Client: A phenylalanine sits on a loop at this site on my target, an HxlR family transcriptional regulator from Bacteroidota.

The target sequence is: MYGKKTKKIKDDLDCGITVAMRVFGAKWKPCIIDAVYRGYNRPSEIHRQVPEASARVLDIQLSELLELGVVTRETGEGFPLYSVYQLTELGESIVPIVRQLNKWGDTYKEQVREKLAEAYMDME

My starting minibinder, 68 residues long, is: NMSALDQFELFEMYFMDDFMEEAQKEYARLKAEGKEEEAKQLAKDSMKAYAEKKKIFEKIKEELKALQ

Here is the predicted structure of the unmutated complex.
């Protein structure tokens, strides 16, 4: 066969790490999951927990979490345009993993920040 | 750096969330007080105001896109 296709190729779904990264491996998804677990259920409330995200990126990542069954979106009575996000049982199962990621990041953040700064300087 | 469009989209998100949250609180209060017809009217008025604001915000976003 000639030529590799350039479309997005599905990751190897036999690897559990690859499956996990497919589910919550995007930049803001771990933080979004944690925010919803802590009771920040509306888009603006979630955004306050991840203020560097644009509204568009936040909406995209929430929609992807919804499609994968990590969250549900509930509409208030009488206001169908009103959205409240909740974790599913699957979503709740991710929270301990996210907390361990945070612990690792906090432990090594200064070392990692230094290495990233060095890499940036070397690229010039 | 956030574009003017990005900044306006954030403003829209916060504004509309706050608008609907306050409307929902008032709706719930009226229902708890047994004021069923007032609650129905509030819901109708709130949904109409939401749609009108959304139209205005979409128009503003279109204008911001045209300036890029």
């Amino acid at each position: 066969m000639y030529g590799k296709k350039t479309k997005k190729i599905k990751d190897d779904l036999d690897c559990g790490i690859t499956v996990a990264m497919r589910v919550f491996g995007a930049k803001w998804k771990p933080c979004i999951i944690d925010a919803v677990y802590r009771g920040y259920n509306r888009p603006s409330e979630i955004h306050r927990q991840v203020p560097e995200a644009s509204a568009r990126v936040l909406d995209i990542q929430l929609s992807e979490l919804l499609e994968l069954g990590v969250v549900t979106r509930e509409t208030g009575e009488g206001f169908p345009l009103y959205s409240v996000y909740q974790l599913t049982e699957l979503g709740e199962s991710i929270v301990p993993i996210v907390r361990q990621l945070n612990k690792w990041g906090d432990t090594y953040k200064e070392q990692v920040r230094e290495k990233l700064a060095e890499a940036y300087m070397d690229m010039e | 750096n956030m574009s003017a469009l990005d900044q306006f989209e954030l403003f829209e998100m916060y504004f509309m969330d706050d608008f609907m949250e306050e409307a929902q609180k008032e709706y719930a209060r009226l229902k708890a007080e047994g004021k069923e017809e007032e609650a129905k009217q509030l819901a109708k008025d709130s949904m109409k105001a939401y749609a009108e604001k959304k139209k205005i915000f979409e128009k503003i976003k279109e204008e911001l896109k045209a300036l890029q």

How do they meet?

Consultant: Structures and binding changes alike are computed, not measured, with each outcome reflecting how a prediction model rates that variant's interface. Your phenylalanine, target Phe79, touches both the first and second binder helices. The first also runs past target Arg42, the helix bearing Ser44, His47 and Arg48, and another bearing Ala55 and Arg56.

Client: The first trial changes binder Leu10 to Asn, in the first helix. What happens?

Consultant: Predicted affinity decreases. Leucine rests against target His47 and Ala55, while asparagine trades that packing for a hydrogen bond to the Ala55 backbone. The polar contact apparently cannot replace the nonpolar fit.

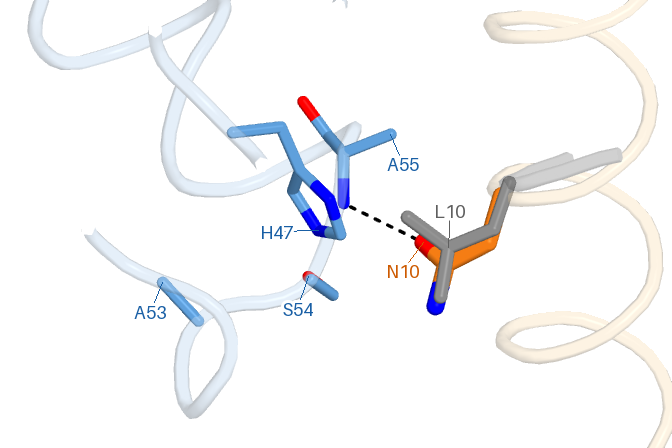
Binder Leu10 to Asn, with the old side chain gray, the new one orange, and target His47, Ala53, Ser54 and Ala55 blue. Each close-up shows one of several predicted models, with close polar atoms joined by dashes; the text follows the consensus of the predictions, so the two can differ.

Client: And binder Tyr14 to Arg, one turn along?

Consultant: A large predicted loss. Tyrosine lies against target Ser44, His47 and Arg48 and hydrogen bonds to His47. The variant has no reliable placement, though a positive charge beside Arg48 may compound the loss of those interactions.

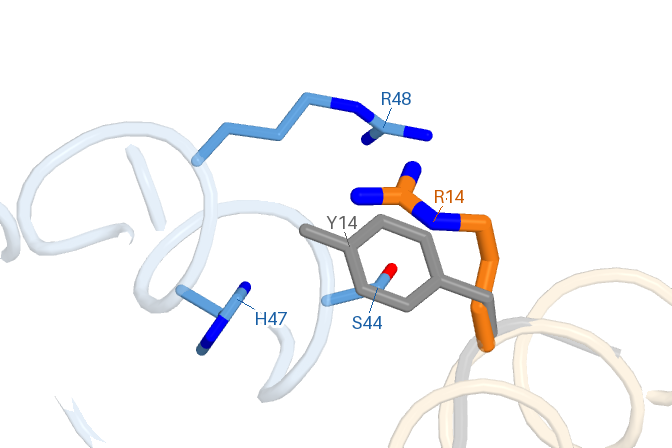
Binder Tyr14 to Arg, overlaid on the earlier pose, with target Ser44, His47 and Arg48.

Client: What about Glu9 to Thr, in the same binder helix?

Consultant: It is computed to be strongly unfavorable. Glutamate forms a salt bridge with target Arg56, which short, neutral threonine cannot supply. That probably explains it, but the variant's bound arrangement is uncertain.

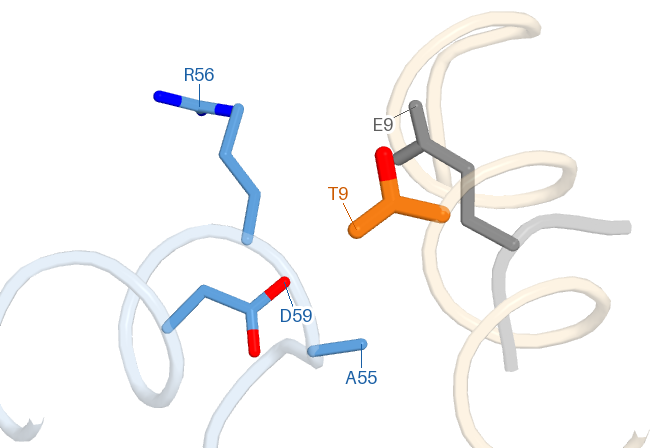
Binder Glu9 to Thr, near target Ala55, Arg56 and Asp59.

Client: How does Tyr50 to His fare, in the binder's second helix?

Consultant: Predicted affinity is about the same. Either ring touches target Leu81, so the smaller one seems sufficient. The substitution is not kept.

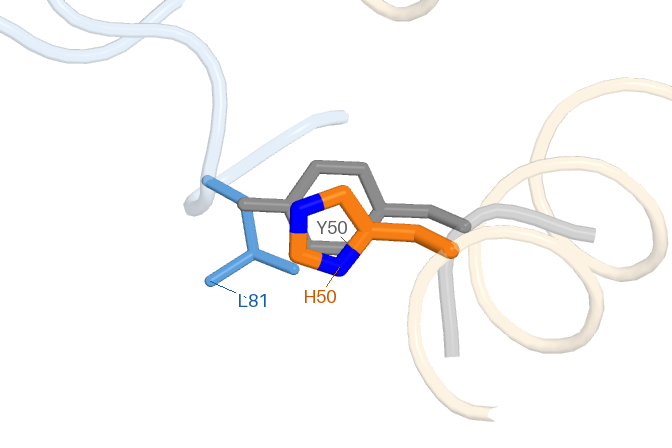
Binder Tyr50 to His, beside target Leu81.

Client: And Asp6 to Met, early in the binder's first helix?

Consultant: Predicted affinity decreases sharply. Aspartate, like binder Glu9, pairs with target Arg56. Methionine has no charge, and the variant cannot be placed with confidence. The arginine appears to need both acidic partners.

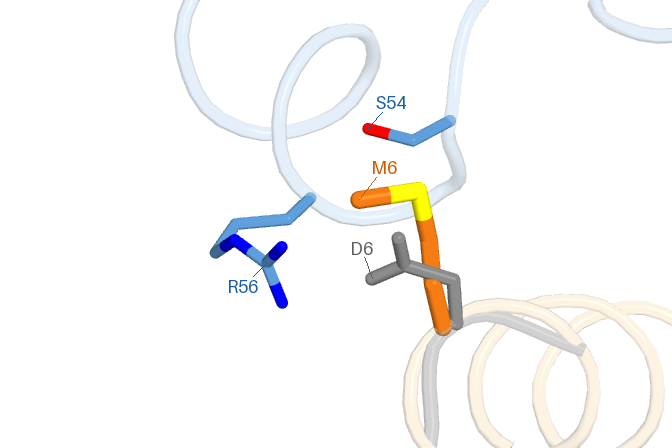
Binder Asp6 to Met, overlaid on the earlier pose, with target Ser54 and Arg56.

Client: What does Lys55 to Ala do in the binder's second helix?

Consultant: It is computed to be roughly neutral. Neither side chain consistently reaches the target. Elsewhere, binder Tyr27 picks up a contact with target Glu77, without evident benefit, and lysine stays.

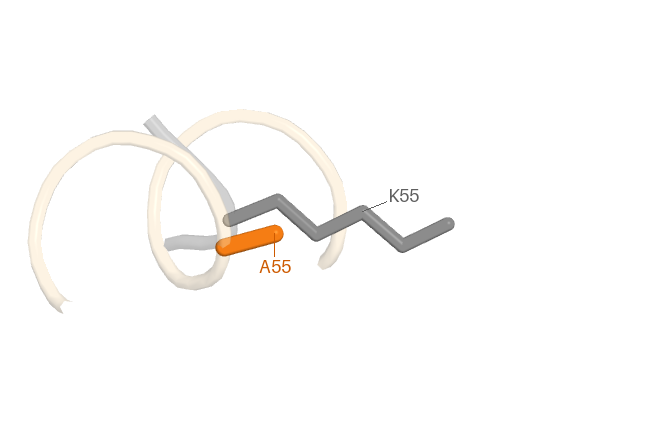
Binder Lys55 to Ala, with no target residue close enough to draw.

Client: And binder Ser46 to Trp, also in the second helix?

Consultant: There is no clear predicted gain or loss. Serine touches target Phe79, and tryptophan reaches Leu81 as well. The contacts do not explain why the extra packing brings nothing. The starting design remains the current lead.

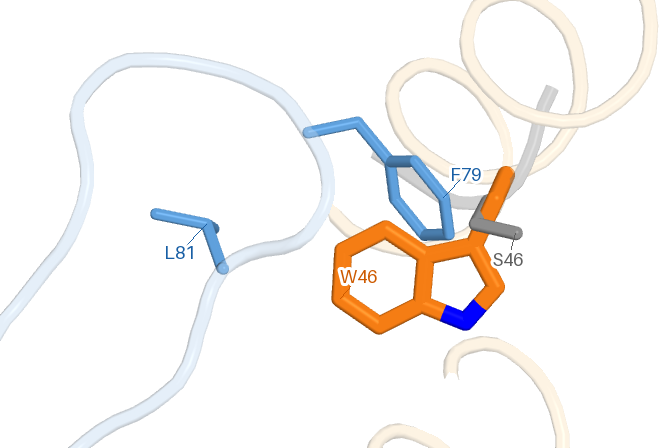
Binder Ser46 to Trp, beside target Phe79 and Leu81.

Client: What happens with binder Leu10 to Trp?

Consultant: Predicted affinity decreases greatly. No dependable complex emerges, but tryptophan may be too bulky for leucine's place against target His47 and Ala55. Together with the asparagine trial, this suggests a preference for a medium-sized hydrophobic residue.

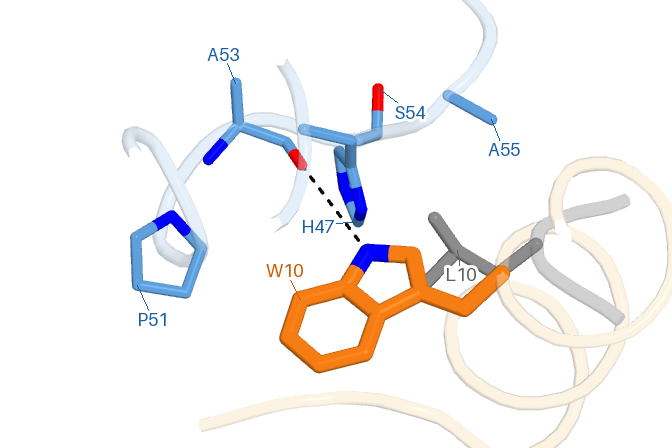
Binder Leu10 to Trp, among target His47, Pro51, Ala53, Ser54 and Ala55.

Client: How about binder Tyr14 to Asp?

Consultant: That is computed to be highly unfavorable. An acid might seem suited to target Arg48, but aspartate probably cannot cover Ser44, His47 and Arg48 as tyrosine does. Its own contacts are uncertain.

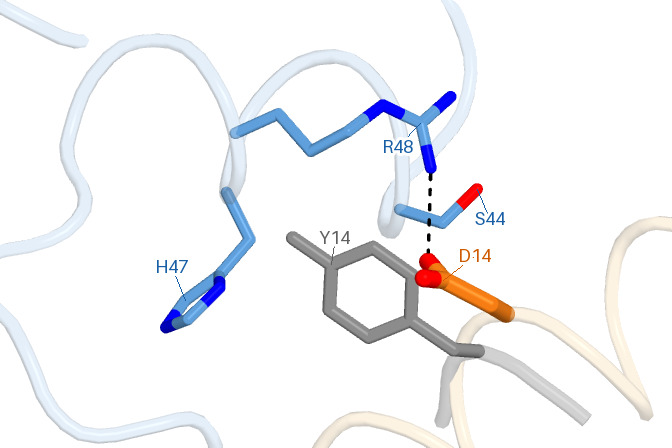
Binder Tyr14 to Asp, near target Ser44, His47 and Arg48.

Client: And binder Tyr14 to Asn?

Consultant: Another large predicted loss, with no trustworthy binding geometry. Asparagine is neutral and can hydrogen bond, but likely lacks the reach and flat surface that tyrosine offers target His47.

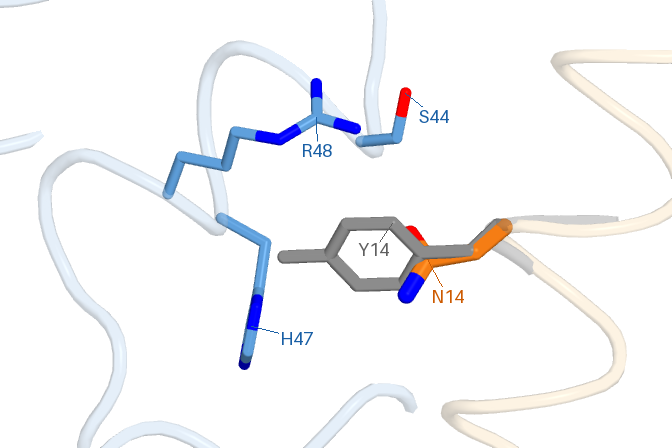
Binder Tyr14 to Asn, overlaid on the earlier pose, with target Ser44, His47 and Arg48.

Client: What comes of Asp17 to Thr, midway along the binder's first helix?

Consultant: Predicted affinity decreases steeply. Aspartate makes a salt bridge with target Arg42 and hydrogen bonds to both the backbone and side chain of Ser44. The variant's position is unresolved, but a lone hydroxyl presumably cannot reproduce that carboxylate network.

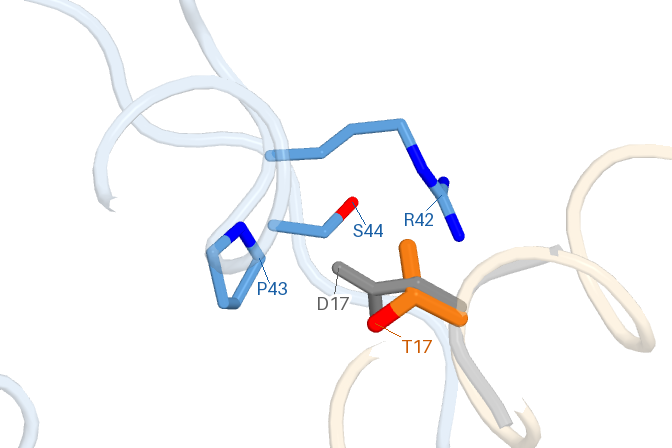
Binder Asp17 to Thr, overlaid on the earlier pose, with target Arg42, Pro43 and Ser44.

Client: And binder Tyr27 to Trp, farther along that helix?

Consultant: Predicted affinity increases. Tyrosine touches only target Phe79, whereas tryptophan spreads across Glu77, Gly78 and Phe79, so its broader ring plausibly fits the loop better. A close approach between like charges, binder Glu21 and target Glu45, also disappears. This variant becomes the current lead.

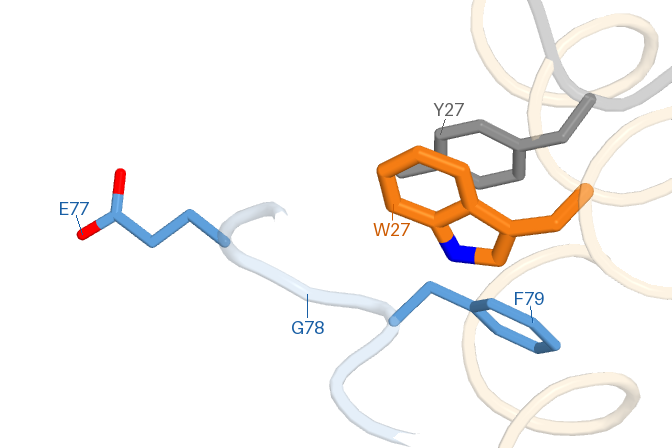
Binder Tyr27 to Trp, beside target Glu77, Gly78 and Phe79.

Client: On that background, what does binder Tyr14 to Gln do?

Consultant: It brings a large predicted loss. Glutamine is longer than asparagine but still has no ring to lay against target His47 and Arg48, a likely reason. Where this variant sits is unclear.

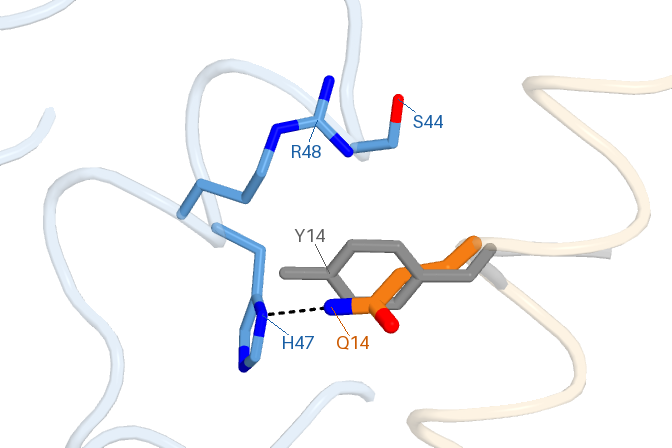
Binder Tyr14 to Gln, near target Ser44, His47 and Arg48.

Client: And binder Tyr14 to Phe?

Consultant: This too is computed to be strongly unfavorable. Phenylalanine keeps the packing against target Ser44, His47 and Arg48 but loses the hydrogen bond to His47, and binder Leu10 loses touch with target Ala55. Since only a hydroxyl is removed, the ring alone appears insufficient.

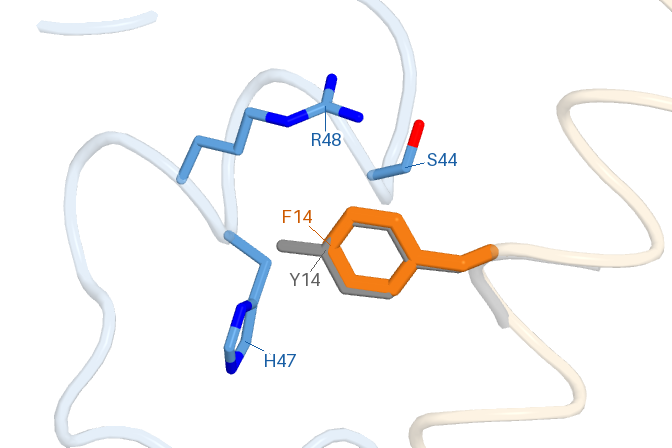
Binder Tyr14 to Phe, with target Ser44, His47 and Arg48.

Client: What about Gln24 to Tyr, in the binder's first helix?

Consultant: A predicted gain. Both residues contact target Phe79 and Tyr82, so the partners are unchanged, but an aromatic ring may fit those rings better than a flexible amide. The current lead now carries Tyr24 and Trp27.

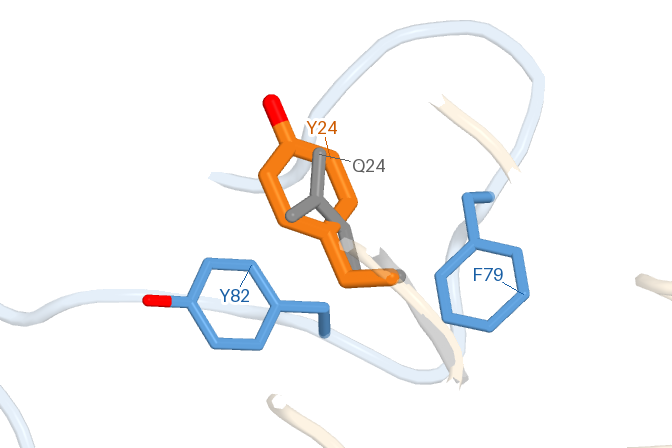
Binder Gln24 to Tyr, beside target Phe79 and Tyr82.

Client: How does binder Tyr14 to Leu fare?

Consultant: Predicted affinity decreases markedly. Leucine retains only target Ser44, giving up His47 and Arg48. Binder Leu10 and Met13 also lose their contacts with target Ala55 and Leu58, respectively. Hydrophobicity alone seems not to hold this region together.

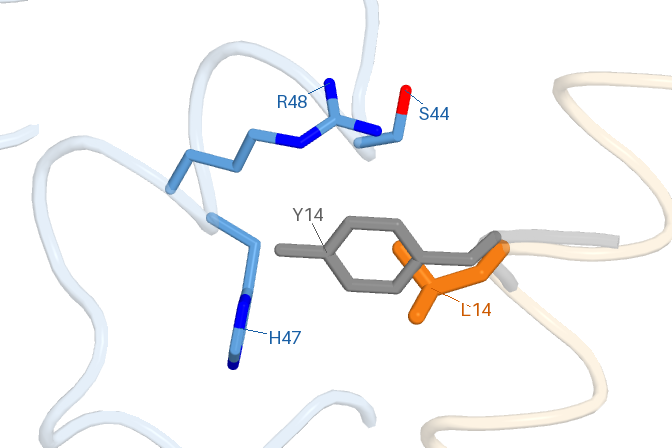
Binder Tyr14 to Leu, near target Ser44, His47 and Arg48.

Client: And binder Tyr50 to His, now in the current lead?

Consultant: Predicted affinity again holds roughly steady. Histidine preserves the contact with target Leu81, and tyrosine is retained.

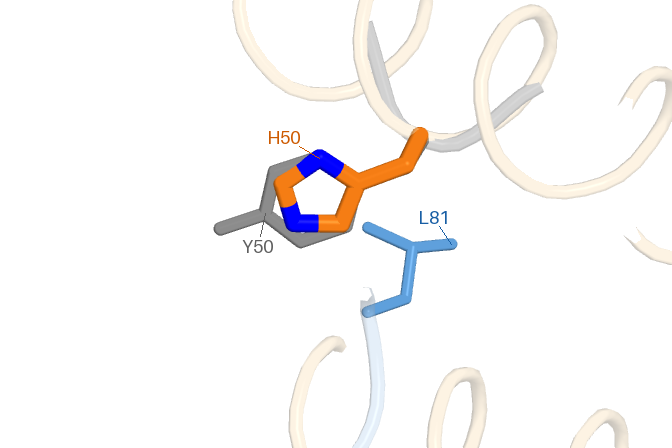
Binder Tyr50 to His, next to target Leu81.

Client: Which design is best overall?

Consultant: The one combining Tyr27 to Trp and Gln24 to Tyr. Its interface is confidently modelled, with a large predicted gain over the start.

Its sequence is: NMSALDQFELFEMYFMDDFMEEAYKEWARLKAEGKEEEAKQLAKDSMKAYAEKKKIFEKIKEELKALQ

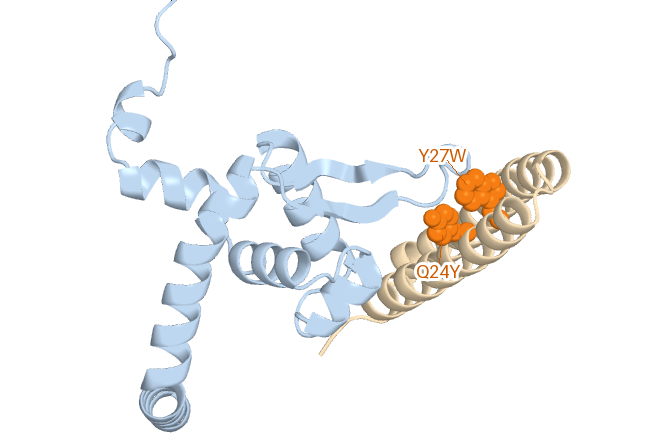
The final complex, with the target pale blue, the binder pale orange, and the substituted Tyr24 and Trp27 side chains as orange spheres.

Client: So what does this target want from a binder?

Consultant: The predictions favor an interface carried mainly by the binder's first helix. They favor acids at binder positions 6 and 9 for target Arg56, and aspartate at 17 for target Arg42 and Ser44. Binder position 14 calls for tyrosine, apparently for both its ring and its hydrogen bond to target His47, while position 10 suits a moderate hydrophobic residue such as leucine. At the target's Phe79 loop, they favor large aromatics from the binder: tyrosine at 24 and tryptophan at 27.

The substitutions tried at binder positions 46, 50 and 55 make little computed difference. The predictions argue against neutralizing the acids at 6, 9 or 17, making position 10 polar or very bulky, and replacing Tyr14, even with phenylalanine.